# Nanobody substitutions against a TY-Chap domain

The target is the TY-Chap N-terminal domain-containing protein of Nocardia nova.

Target sequence: MDEVVALVRRTLAATTGDGDDVAVLTAGAGFVQWLGYPDAVQIEITHPALAQRKSWWRRSSPPNPLREAKIAALTDLGFTQGPVNYGREISTTELDWDQIAAIIASVLDRVLDVRDADSISIETF

Starting nanobody, numbered sequentially: QVQLVESGGGLVQPGRSLRLSCAASGYDRSIKYMAWYRQAPGKQRELVASITSGGRTRYADSVKGRFTISRDNGKNTVYLQMNSLKPEDTAVYYCNVGFWGYWGQGTQVTVSS

Predicted structure:
């Protein structure tokens, strides 16, 4: 986890200044991405397990404890469901960059099931 | 307060073109990311195209080669040029500014003979 926090922190530094603006961190089938500003970050998360699957002949899917656990983790971390993805905007007047990095690393751990930094693919632009 | 004003939707025949526009105002910082999403009845809202202030673009596979996103940074306006329209493109198209952020009210695009 400390390796993941350090990776996220470096990626935030690269995308909240004069360089790139966007980071996409992919792990397995999901990703965490953000849009960086000098004083804030807008974060989105997606993972297929967050989707509610429906068959075209059935009204609803059976309960999915894995999905519910991931939603609970996102809620505990302050994320809200939007029309497409879960997201959160964090200002540096609210949390410092180390705290923001820790939140993003916790999402990678609890939602994307990341266990080490080597499993994360990074694109910035 | 942030306002997103979408325009350019309508009813067209297959094979024709439409150009969508979305003007953003009231945003309290530079607009680094603008996107178009669409939602067909009974389906989830999906990304169609996105563009950054640096000009980097992304497209859904289903629209590559037919749709072009562009922006006018001076006007905070994003455009979607939609060529070779198909019935499958029928949806409400939504403008988005910022990632998890601000959304327009949507504009209907209907492709039907």
């Amino acid at each position: 986890m400390d390796e993941v926090v350090a990776l996220v922190r470096r990626t935030l530094a690269a995308t909240t200044g004069d360089g790139d603006d966007v980071a996409v961190l992919t792990a397995g089938a999901g990703f965490v991405q953000w849009l960086g500003y000098p004083d804030a970050v807008q974060i989105e998360i997606t993972h297929p397990a967050l989707a509610q699957r429906k068959s075209w002949w059935r009204r609803s899917s059976p309960p999915n404890p894995l999905r519910e656990a991931k939603i609970a983790a996102l809620t505990d971390l302050g994320f809200t469901q939007g029309p497409v993805n879960y997201g959160r905007e964090i200002s540096t007047t609210e949390l410092d960059w180390d705290q923001i990095a820790a939140i993003i690393a916790s999402v990678l751990d609890r939602v994307l099931d990341v266990r080490d930094a080597d499993s994360i693919s990074i694109e910035t632009f | 307060q942030v306002q997103l004003v979408e325009s350019g939707g309508g009813l067209v025949q297959p094979g024709r073109s439409l150009r969508l526009s979305c003007a953003a105002s009231g945003y309290d910082r530079s607009i680094k990311y603008m996107a178009w999403y669409r939602q067909a009845p009974g389906k989830q809202r999906e990304l169609v195209a996105s563009i950054t202030s640096g000009g980097r673009t992304r497209y859904a596979d289903s629209v590559k080669g037919r749709f072009t996103i562009s922006r006018d940074n001076g006007k905070n306006t994003v455009y979607l040029q939609m060529n070779s329209l198909k019935p499958e493109d029928t949806a409400v198209y939504y403008c988005n500014v910022g990632f998890w952020g601000y959304w327009g009210q949507g504009t209907q695009v209907t492709v039907s003979s």

All structures and binding changes here are computational predictions, not experimental observations.

## p.Phe99Ser and p.Trp100Leu

Problem: How does the starting nanobody, the first incumbent, fare when p.Phe99Ser and p.Trp100Leu replace neighbouring CDR3 aromatics?

Solution: The variant is a far poorer predicted binder, with no reliable pose. In the incumbent, Phe99 packs against target Val22, Gln33, Trp34, Leu35 and Glu44, and Trp100 against target Thr80, Gly87 and Arg88. Smaller side chains probably cannot cover these surfaces.

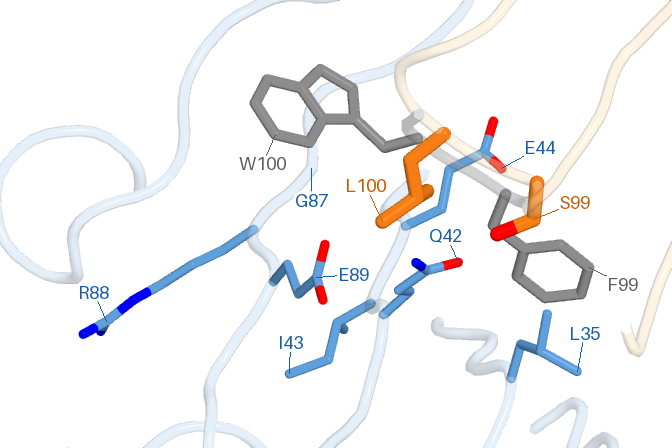
Binder p.Phe99Ser and p.Trp100Leu with target Leu35, Glu44 and Arg88; old side chains are gray, new ones orange and target residues blue. In every panel, a dashed line is a polar contact in that particular model; the text counts only contacts that most of the models share.

## p.Gly98Asp

Problem: What follows when p.Gly98Asp adds a short acidic side chain to CDR3?

Solution: The substitution is predicted to be harmful. Gly98 only grazes target Leu35 and Gln42, whereas Asp98 packs against Leu35 and hydrogen-bonds to target Tyr37. However, binder Tyr27 and Ser30 lose their hydrogen bonds to target Gln42 and Tyr37, respectively, which may outweigh the gain.

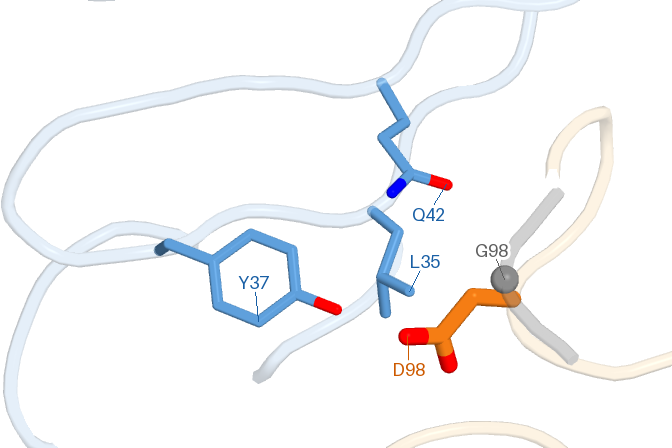
Binder p.Gly98Asp with target Leu35, Tyr37 and Gln42.

## p.Lys32Glu

Problem: How does a charge reversal in CDR1, p.Lys32Glu, affect the prediction?

Solution: It is expected to reduce affinity sharply. Lys32 forms a salt bridge with target Asp21, hydrogen-bonds to the target's Gly36 backbone and packs against its Leu35 and Tyr37. The variant has no dependable pose, plausibly because glutamate repels Asp21.

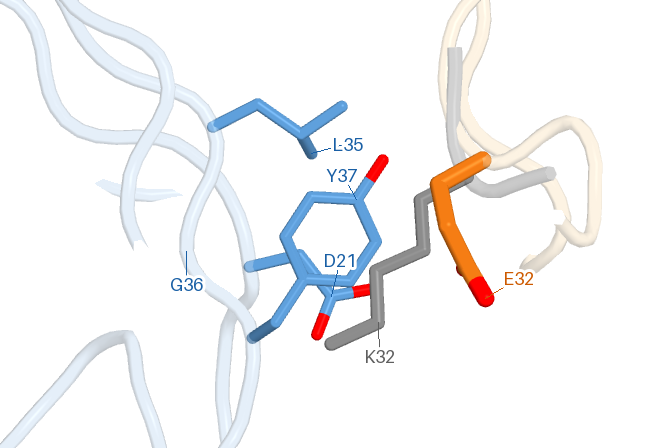
Binder p.Lys32Glu with target Asp21, Leu35, Gly36 and Tyr37.

## p.Tyr27His and p.Arg29Ala

Problem: What happens when p.Tyr27His and p.Arg29Ala shorten side chains in CDR1?

Solution: The variant comes out behind in the prediction. Tyr27 hydrogen-bonds to target Gln42, while Arg29 rests on target Tyr37 and forms a salt bridge with target Glu89. Neither replacement keeps a stable contact, and hydrogen bonds from binder Ser30 and Trp100 also disappear. Either substitution could be responsible.

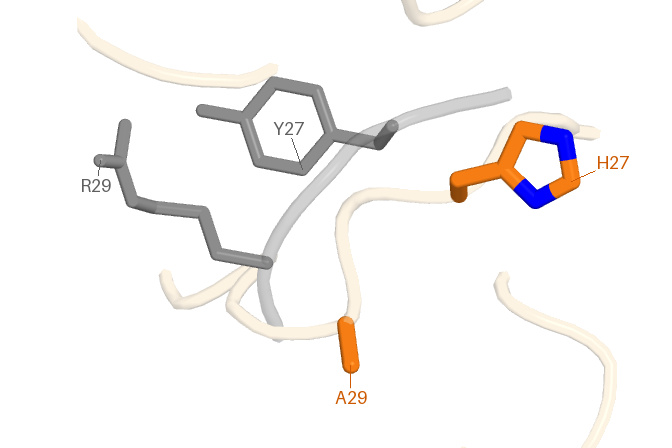
Binder p.Tyr27His and p.Arg29Ala, with the old binder overlaid on the new pose and no target residue near enough to draw.

## p.Arg29Tyr and p.Phe99Tyr

Problem: Does placing tyrosines in CDR1 and CDR3, through p.Arg29Tyr and p.Phe99Tyr, help or hurt?

Solution: The pair is predicted to be very harmful, and no convincing pose emerges. Tyrosine lacks the charge that pairs Arg29 with target Glu89, and at position 99 it adds a hydroxyl to a closely packed ring. These effects cannot be separated here.

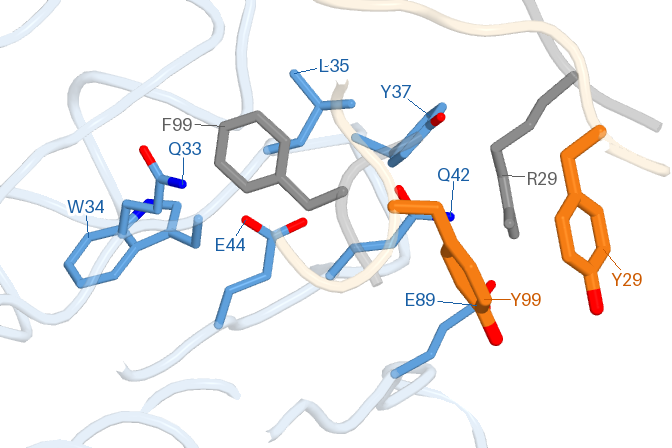
Binder p.Arg29Tyr and p.Phe99Tyr with target Trp34, Leu35, Tyr37 and Glu89.

## p.Ile31Val

Problem: What does trimming a single carbon from CDR1 with p.Ile31Val do?

Solution: It is expected to enhance affinity, and this variant becomes the incumbent. Ile31 only brushes target Tyr37, and Val31 makes no lasting contact. Elsewhere, binder Trp100 gives up its hydrogen bond to the target's Thr80 backbone and gains packing against target Gln81 and Tyr86. The benefit may be indirect, since local contacts do not explain it.

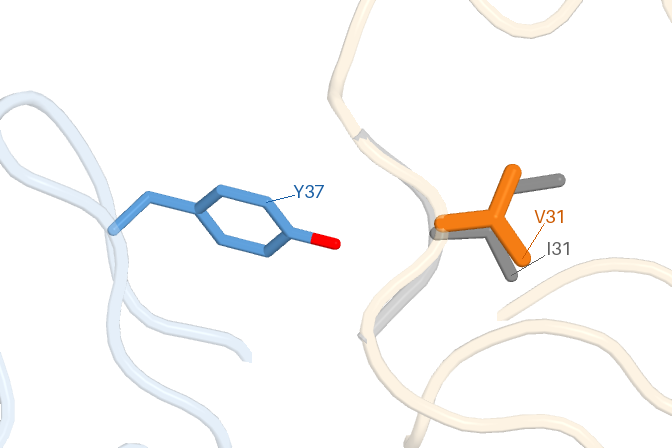
Binder p.Ile31Val with target Tyr37.

## p.Arg58Lys and p.Trp100Phe

Problem: How do the conservative substitutions p.Arg58Lys in CDR2 and p.Trp100Phe in CDR3 fare together?

Solution: They are predicted to be harmless but offer no clear gain, so the incumbent stays. Lys58 keeps arginine's packing against target Phe125 and adds a salt bridge to target Glu123. Phe100 retains target Thr80, Gly87 and Arg88, loses Gln81, Gly82 and Tyr86, and gains a backbone hydrogen bond with Glu44. Gains and losses may cancel.

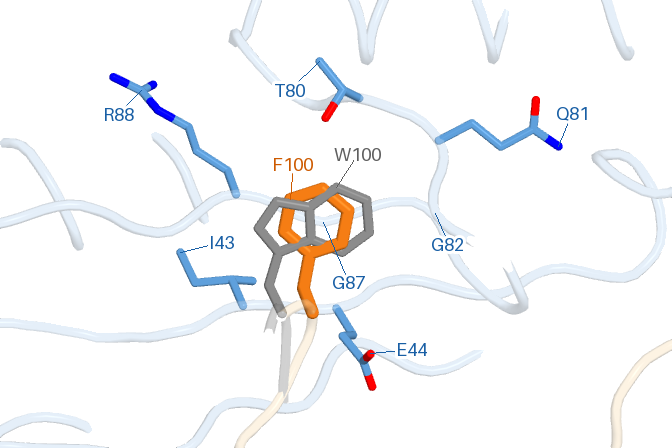
Binder p.Trp100Phe with target Glu44, Thr80, Gly87 and Arg88.

## p.Tyr27Leu and p.Phe99Tyr

Problem: What results from combining p.Tyr27Leu in CDR1 with p.Phe99Tyr in CDR3?

Solution: This variant falls far behind in the prediction. Leu27 cannot make tyrosine's hydrogen bond to target Gln42. Tyr99 merely skims Gln42, losing phenylalanine's backbone hydrogen bond there and its broad packing. Binder Arg29 also loses a salt bridge to target Asp39, suggesting a wider disturbance.

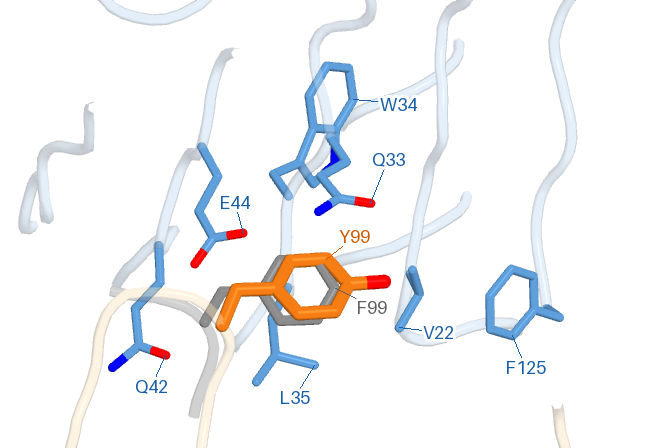
Binder p.Phe99Tyr with target Gln33, Trp34, Leu35 and Gln42.

## p.Phe99Tyr and p.Gly101Lys

Problem: What happens when p.Phe99Tyr accompanies p.Gly101Lys, which adds positive charge to CDR3?

Solution: The variant is a better predicted binder and takes over as incumbent. Tyr99 keeps the packing against target Gln33, Trp34, Leu35 and Glu44, though not Val22 or Gln42. Where Gly101 has no consistent contact, Lys101 forms a salt bridge with target Glu89. Binder Trp100 leaves target Thr80, gaining Gln42, Glu89 and a backbone hydrogen bond with Glu44. Charge pairing plausibly helps, but neither substitution is tested alone.

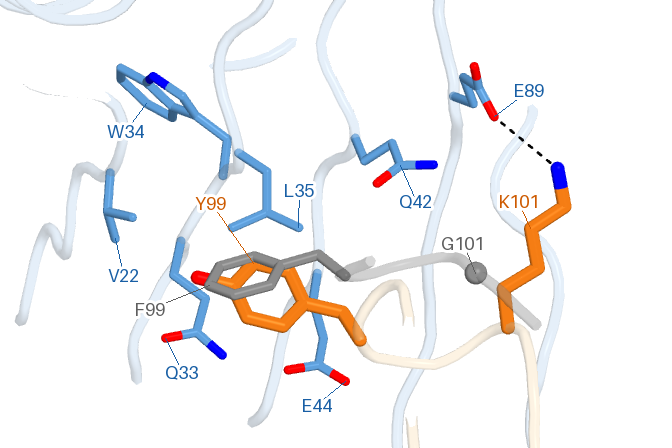
Binder p.Phe99Tyr and p.Gly101Lys with target Trp34, Leu35, Glu44 and Glu89.

## p.Tyr33Pro and p.Tyr99Thr

Problem: How does the incumbent respond to p.Tyr33Pro in CDR1 and p.Tyr99Thr in CDR3?

Solution: Predicted affinity is greatly reduced, and the variant has no trustworthy pose. Both tyrosines lie against target Leu35, so replacing them probably uncovers that hydrophobic side chain. Proline may also distort the binder's backbone.

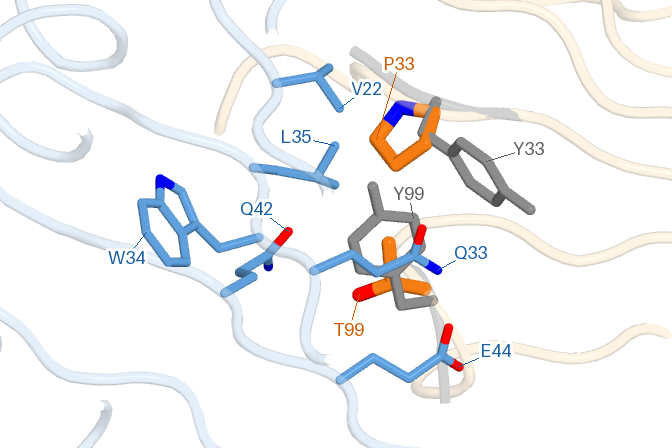
Binder p.Tyr33Pro and p.Tyr99Thr, overlaid on the earlier design's pose, with target Gln33, Trp34 and Leu35.

## p.Lys32His

Problem: What is the effect of p.Lys32His, which puts a shorter, mostly neutral side chain in CDR1?

Solution: The result is a much poorer predicted binder. His32 hydrogen-bonds to target Asp21 and packs against Leu35, but lacks lysine's salt bridge and its bond to the target's Gly36 backbone. Nearby hydrogen bonds rearrange too. Together with the glutamate result, this suggests the site needs lysine's charge and reach.

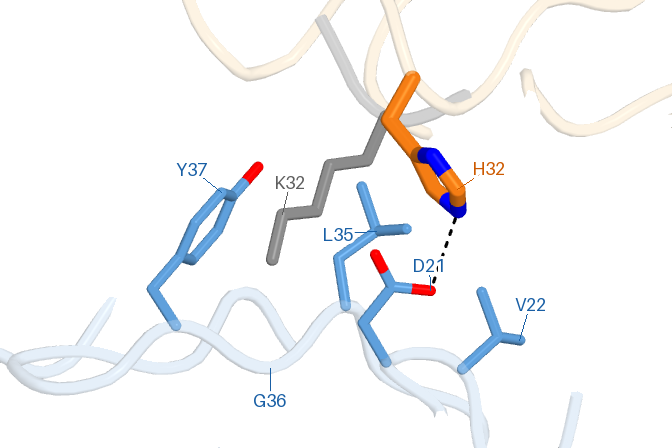
Binder p.Lys32His with target Asp21, Leu35 and Gly36.

## p.Ser53Ala and p.Gly98Met

Problem: How do the nonpolar substitutions p.Ser53Ala in CDR2 and p.Gly98Met in CDR3 fare?

Solution: Together they are predicted to be strongly harmful. Ala53 loses serine's marginal contact with target Asp21. Met98 packs against target Gln42 without hydrogen bonding, and binder Trp100 loses its backbone bond with target Glu44. Methionine may crowd a polar site, though its effect is not isolated.

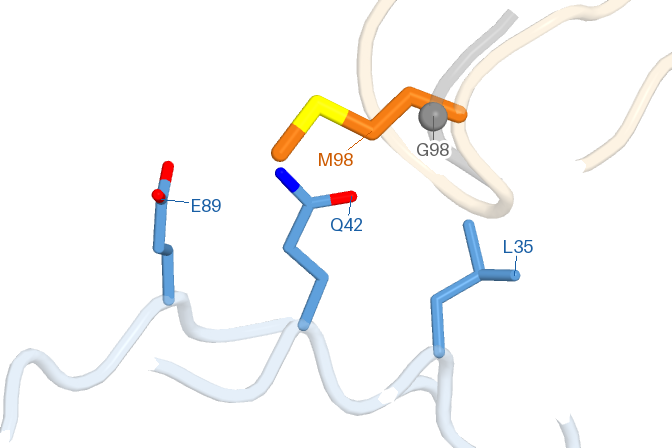
Binder p.Gly98Met with target Leu35, Gln42 and Glu89.

## p.Tyr27Leu and p.Gly98Gln

Problem: What follows when p.Tyr27Leu in CDR1 is paired with p.Gly98Gln in CDR3?

Solution: The variant comes out ahead in the prediction and becomes the incumbent. Leu27 again gives up the hydrogen bond to target Gln42, but Gln98, unlike glycine, bonds to both Gln42 and target Tyr37 while packing against Leu35. Longer than aspartate and more polar than methionine, glutamine may take over Tyr27's role, although only the pair is tested.

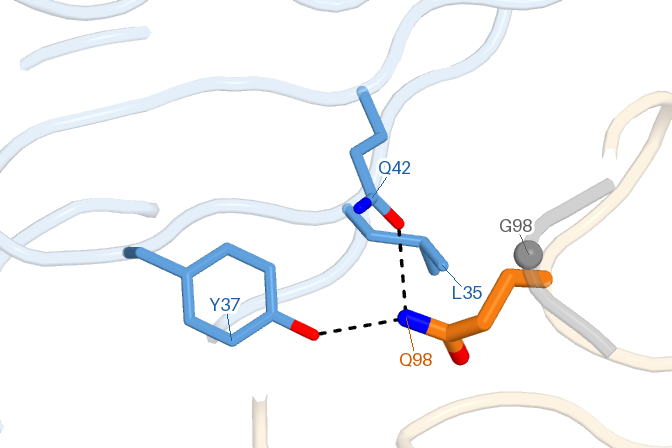
Binder p.Gly98Gln with target Leu35, Tyr37 and Gln42.

## p.Tyr99Ser and p.Trp100Leu

Problem: With CDR3 now remodelled, what do p.Tyr99Ser and p.Trp100Leu do?

Solution: They are expected to reduce affinity severely, leaving no credible pose. Tyr99 covers target Gln33 to Leu35, and Trp100 spans target Gln42 to Glu44 and Tyr86 to Glu89. The polar contacts of binder Gln98 and Lys101 apparently cannot compensate for losing both rings.

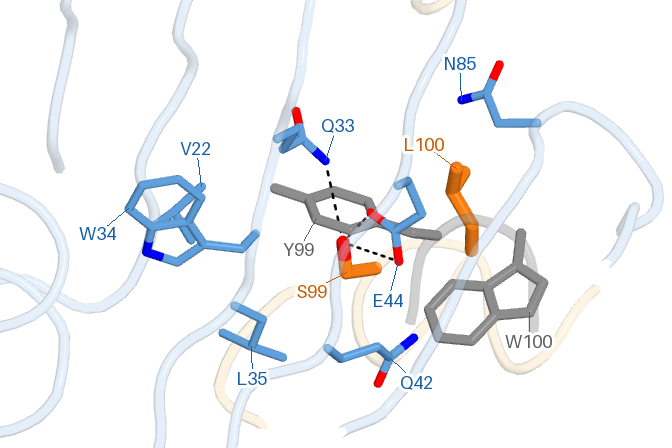
Binder p.Tyr99Ser and p.Trp100Leu with target Trp34, Leu35, Gln42 and Glu44.

## p.Tyr33Lys and p.Tyr99Glu

Problem: What happens when p.Tyr33Lys and p.Tyr99Glu introduce opposite charges into CDR1 and CDR3?

Solution: The prediction puts this variant far behind, without a settled pose. Charged groups are likely poor replacements for the rings around target Leu35, and Glu99 might also repel target Glu44, which Tyr99 contacts.

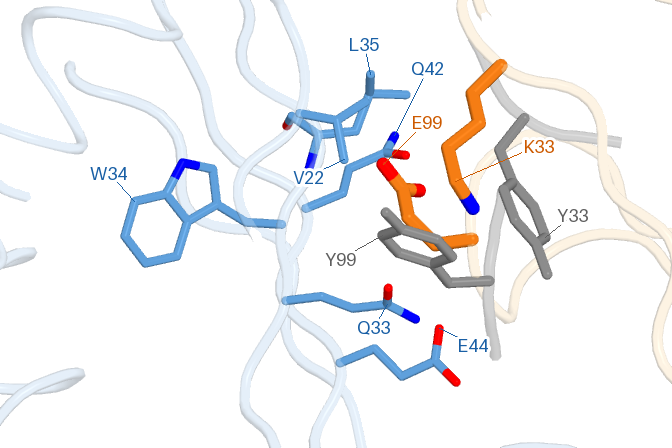
Binder p.Tyr33Lys and p.Tyr99Glu with target Trp34, Leu35 and Glu44.

## p.Ser30Tyr and p.Trp100Ile

Problem: How does adding a ring to CDR1 with p.Ser30Tyr, while removing one from CDR3 with p.Trp100Ile, turn out?

Solution: The combination is predicted to be very harmful, so the incumbent stands. Ser30's backbone hydrogen bond with target Tyr37 gives way to a glancing contact. Ile100 hardly reaches target Glu44 and loses tryptophan's broad packing, and binder Gln98 no longer bonds to target Gln42. Both substitutions may contribute.

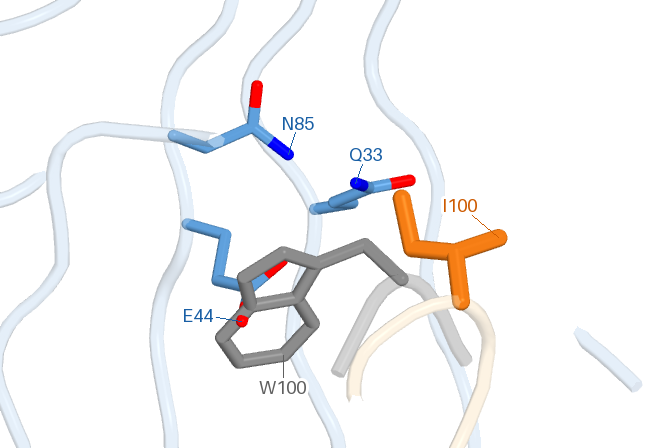
Binder p.Trp100Ile, with the old binder overlaid on the new pose, and target Gln33, Glu44 and Asn85.

## What the predictions favor

The best design carries p.Tyr27Leu, p.Ile31Val, p.Gly98Gln, p.Phe99Tyr and p.Gly101Lys. It is a far better predicted binder than the starting nanobody, and its interface is modelled with confidence.

Final sequence: QVQLVESGGGLVQPGRSLRLSCAASGLDRSVKYMAWYRQAPGKQRELVASITSGGRTRYADSVKGRFTISRDNGKNTVYLQMNSLKPEDTAVYYCNVQYWKYWGQGTQVTVSS

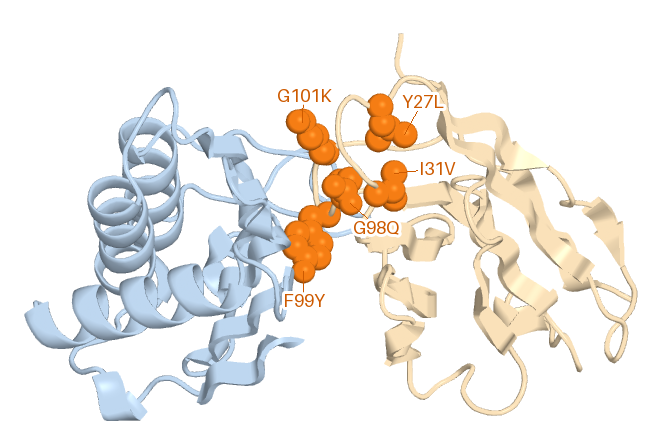
The whole final complex, with the target pale blue, the binder pale orange and side chains that differ from the start as orange spheres.

The predictions favor aromatic rings at binder position 99, against target Gln33 to Leu35, and at 100, across target Gln42 to Glu44 and Tyr86 to Glu89. Tyrosine at 99 depends on its context, and phenylalanine at 100 is tolerated alongside p.Arg58Lys. Binder Tyr33 adds cover for target Leu35.

Around this core, positive side chains suit the target's acids: Lys32 meets Asp21, Arg29 meets Asp39 and Glu89, and Lys101 meets Glu89. Glutamine at 98, accompanied by Leu27, links target Tyr37 and Gln42, while the smaller valine is preferred at 31. At the margins, binder Tyr37, Arg45 and Trp103 rest on target Val84, and binder Arg56 on target Phe125.

The predictions disfavor glutamate or histidine at 32 and aspartate at 98. Every variant that removes the ring at 99 or 100, or the arginine at 29, also falls behind, although each carries a second substitution.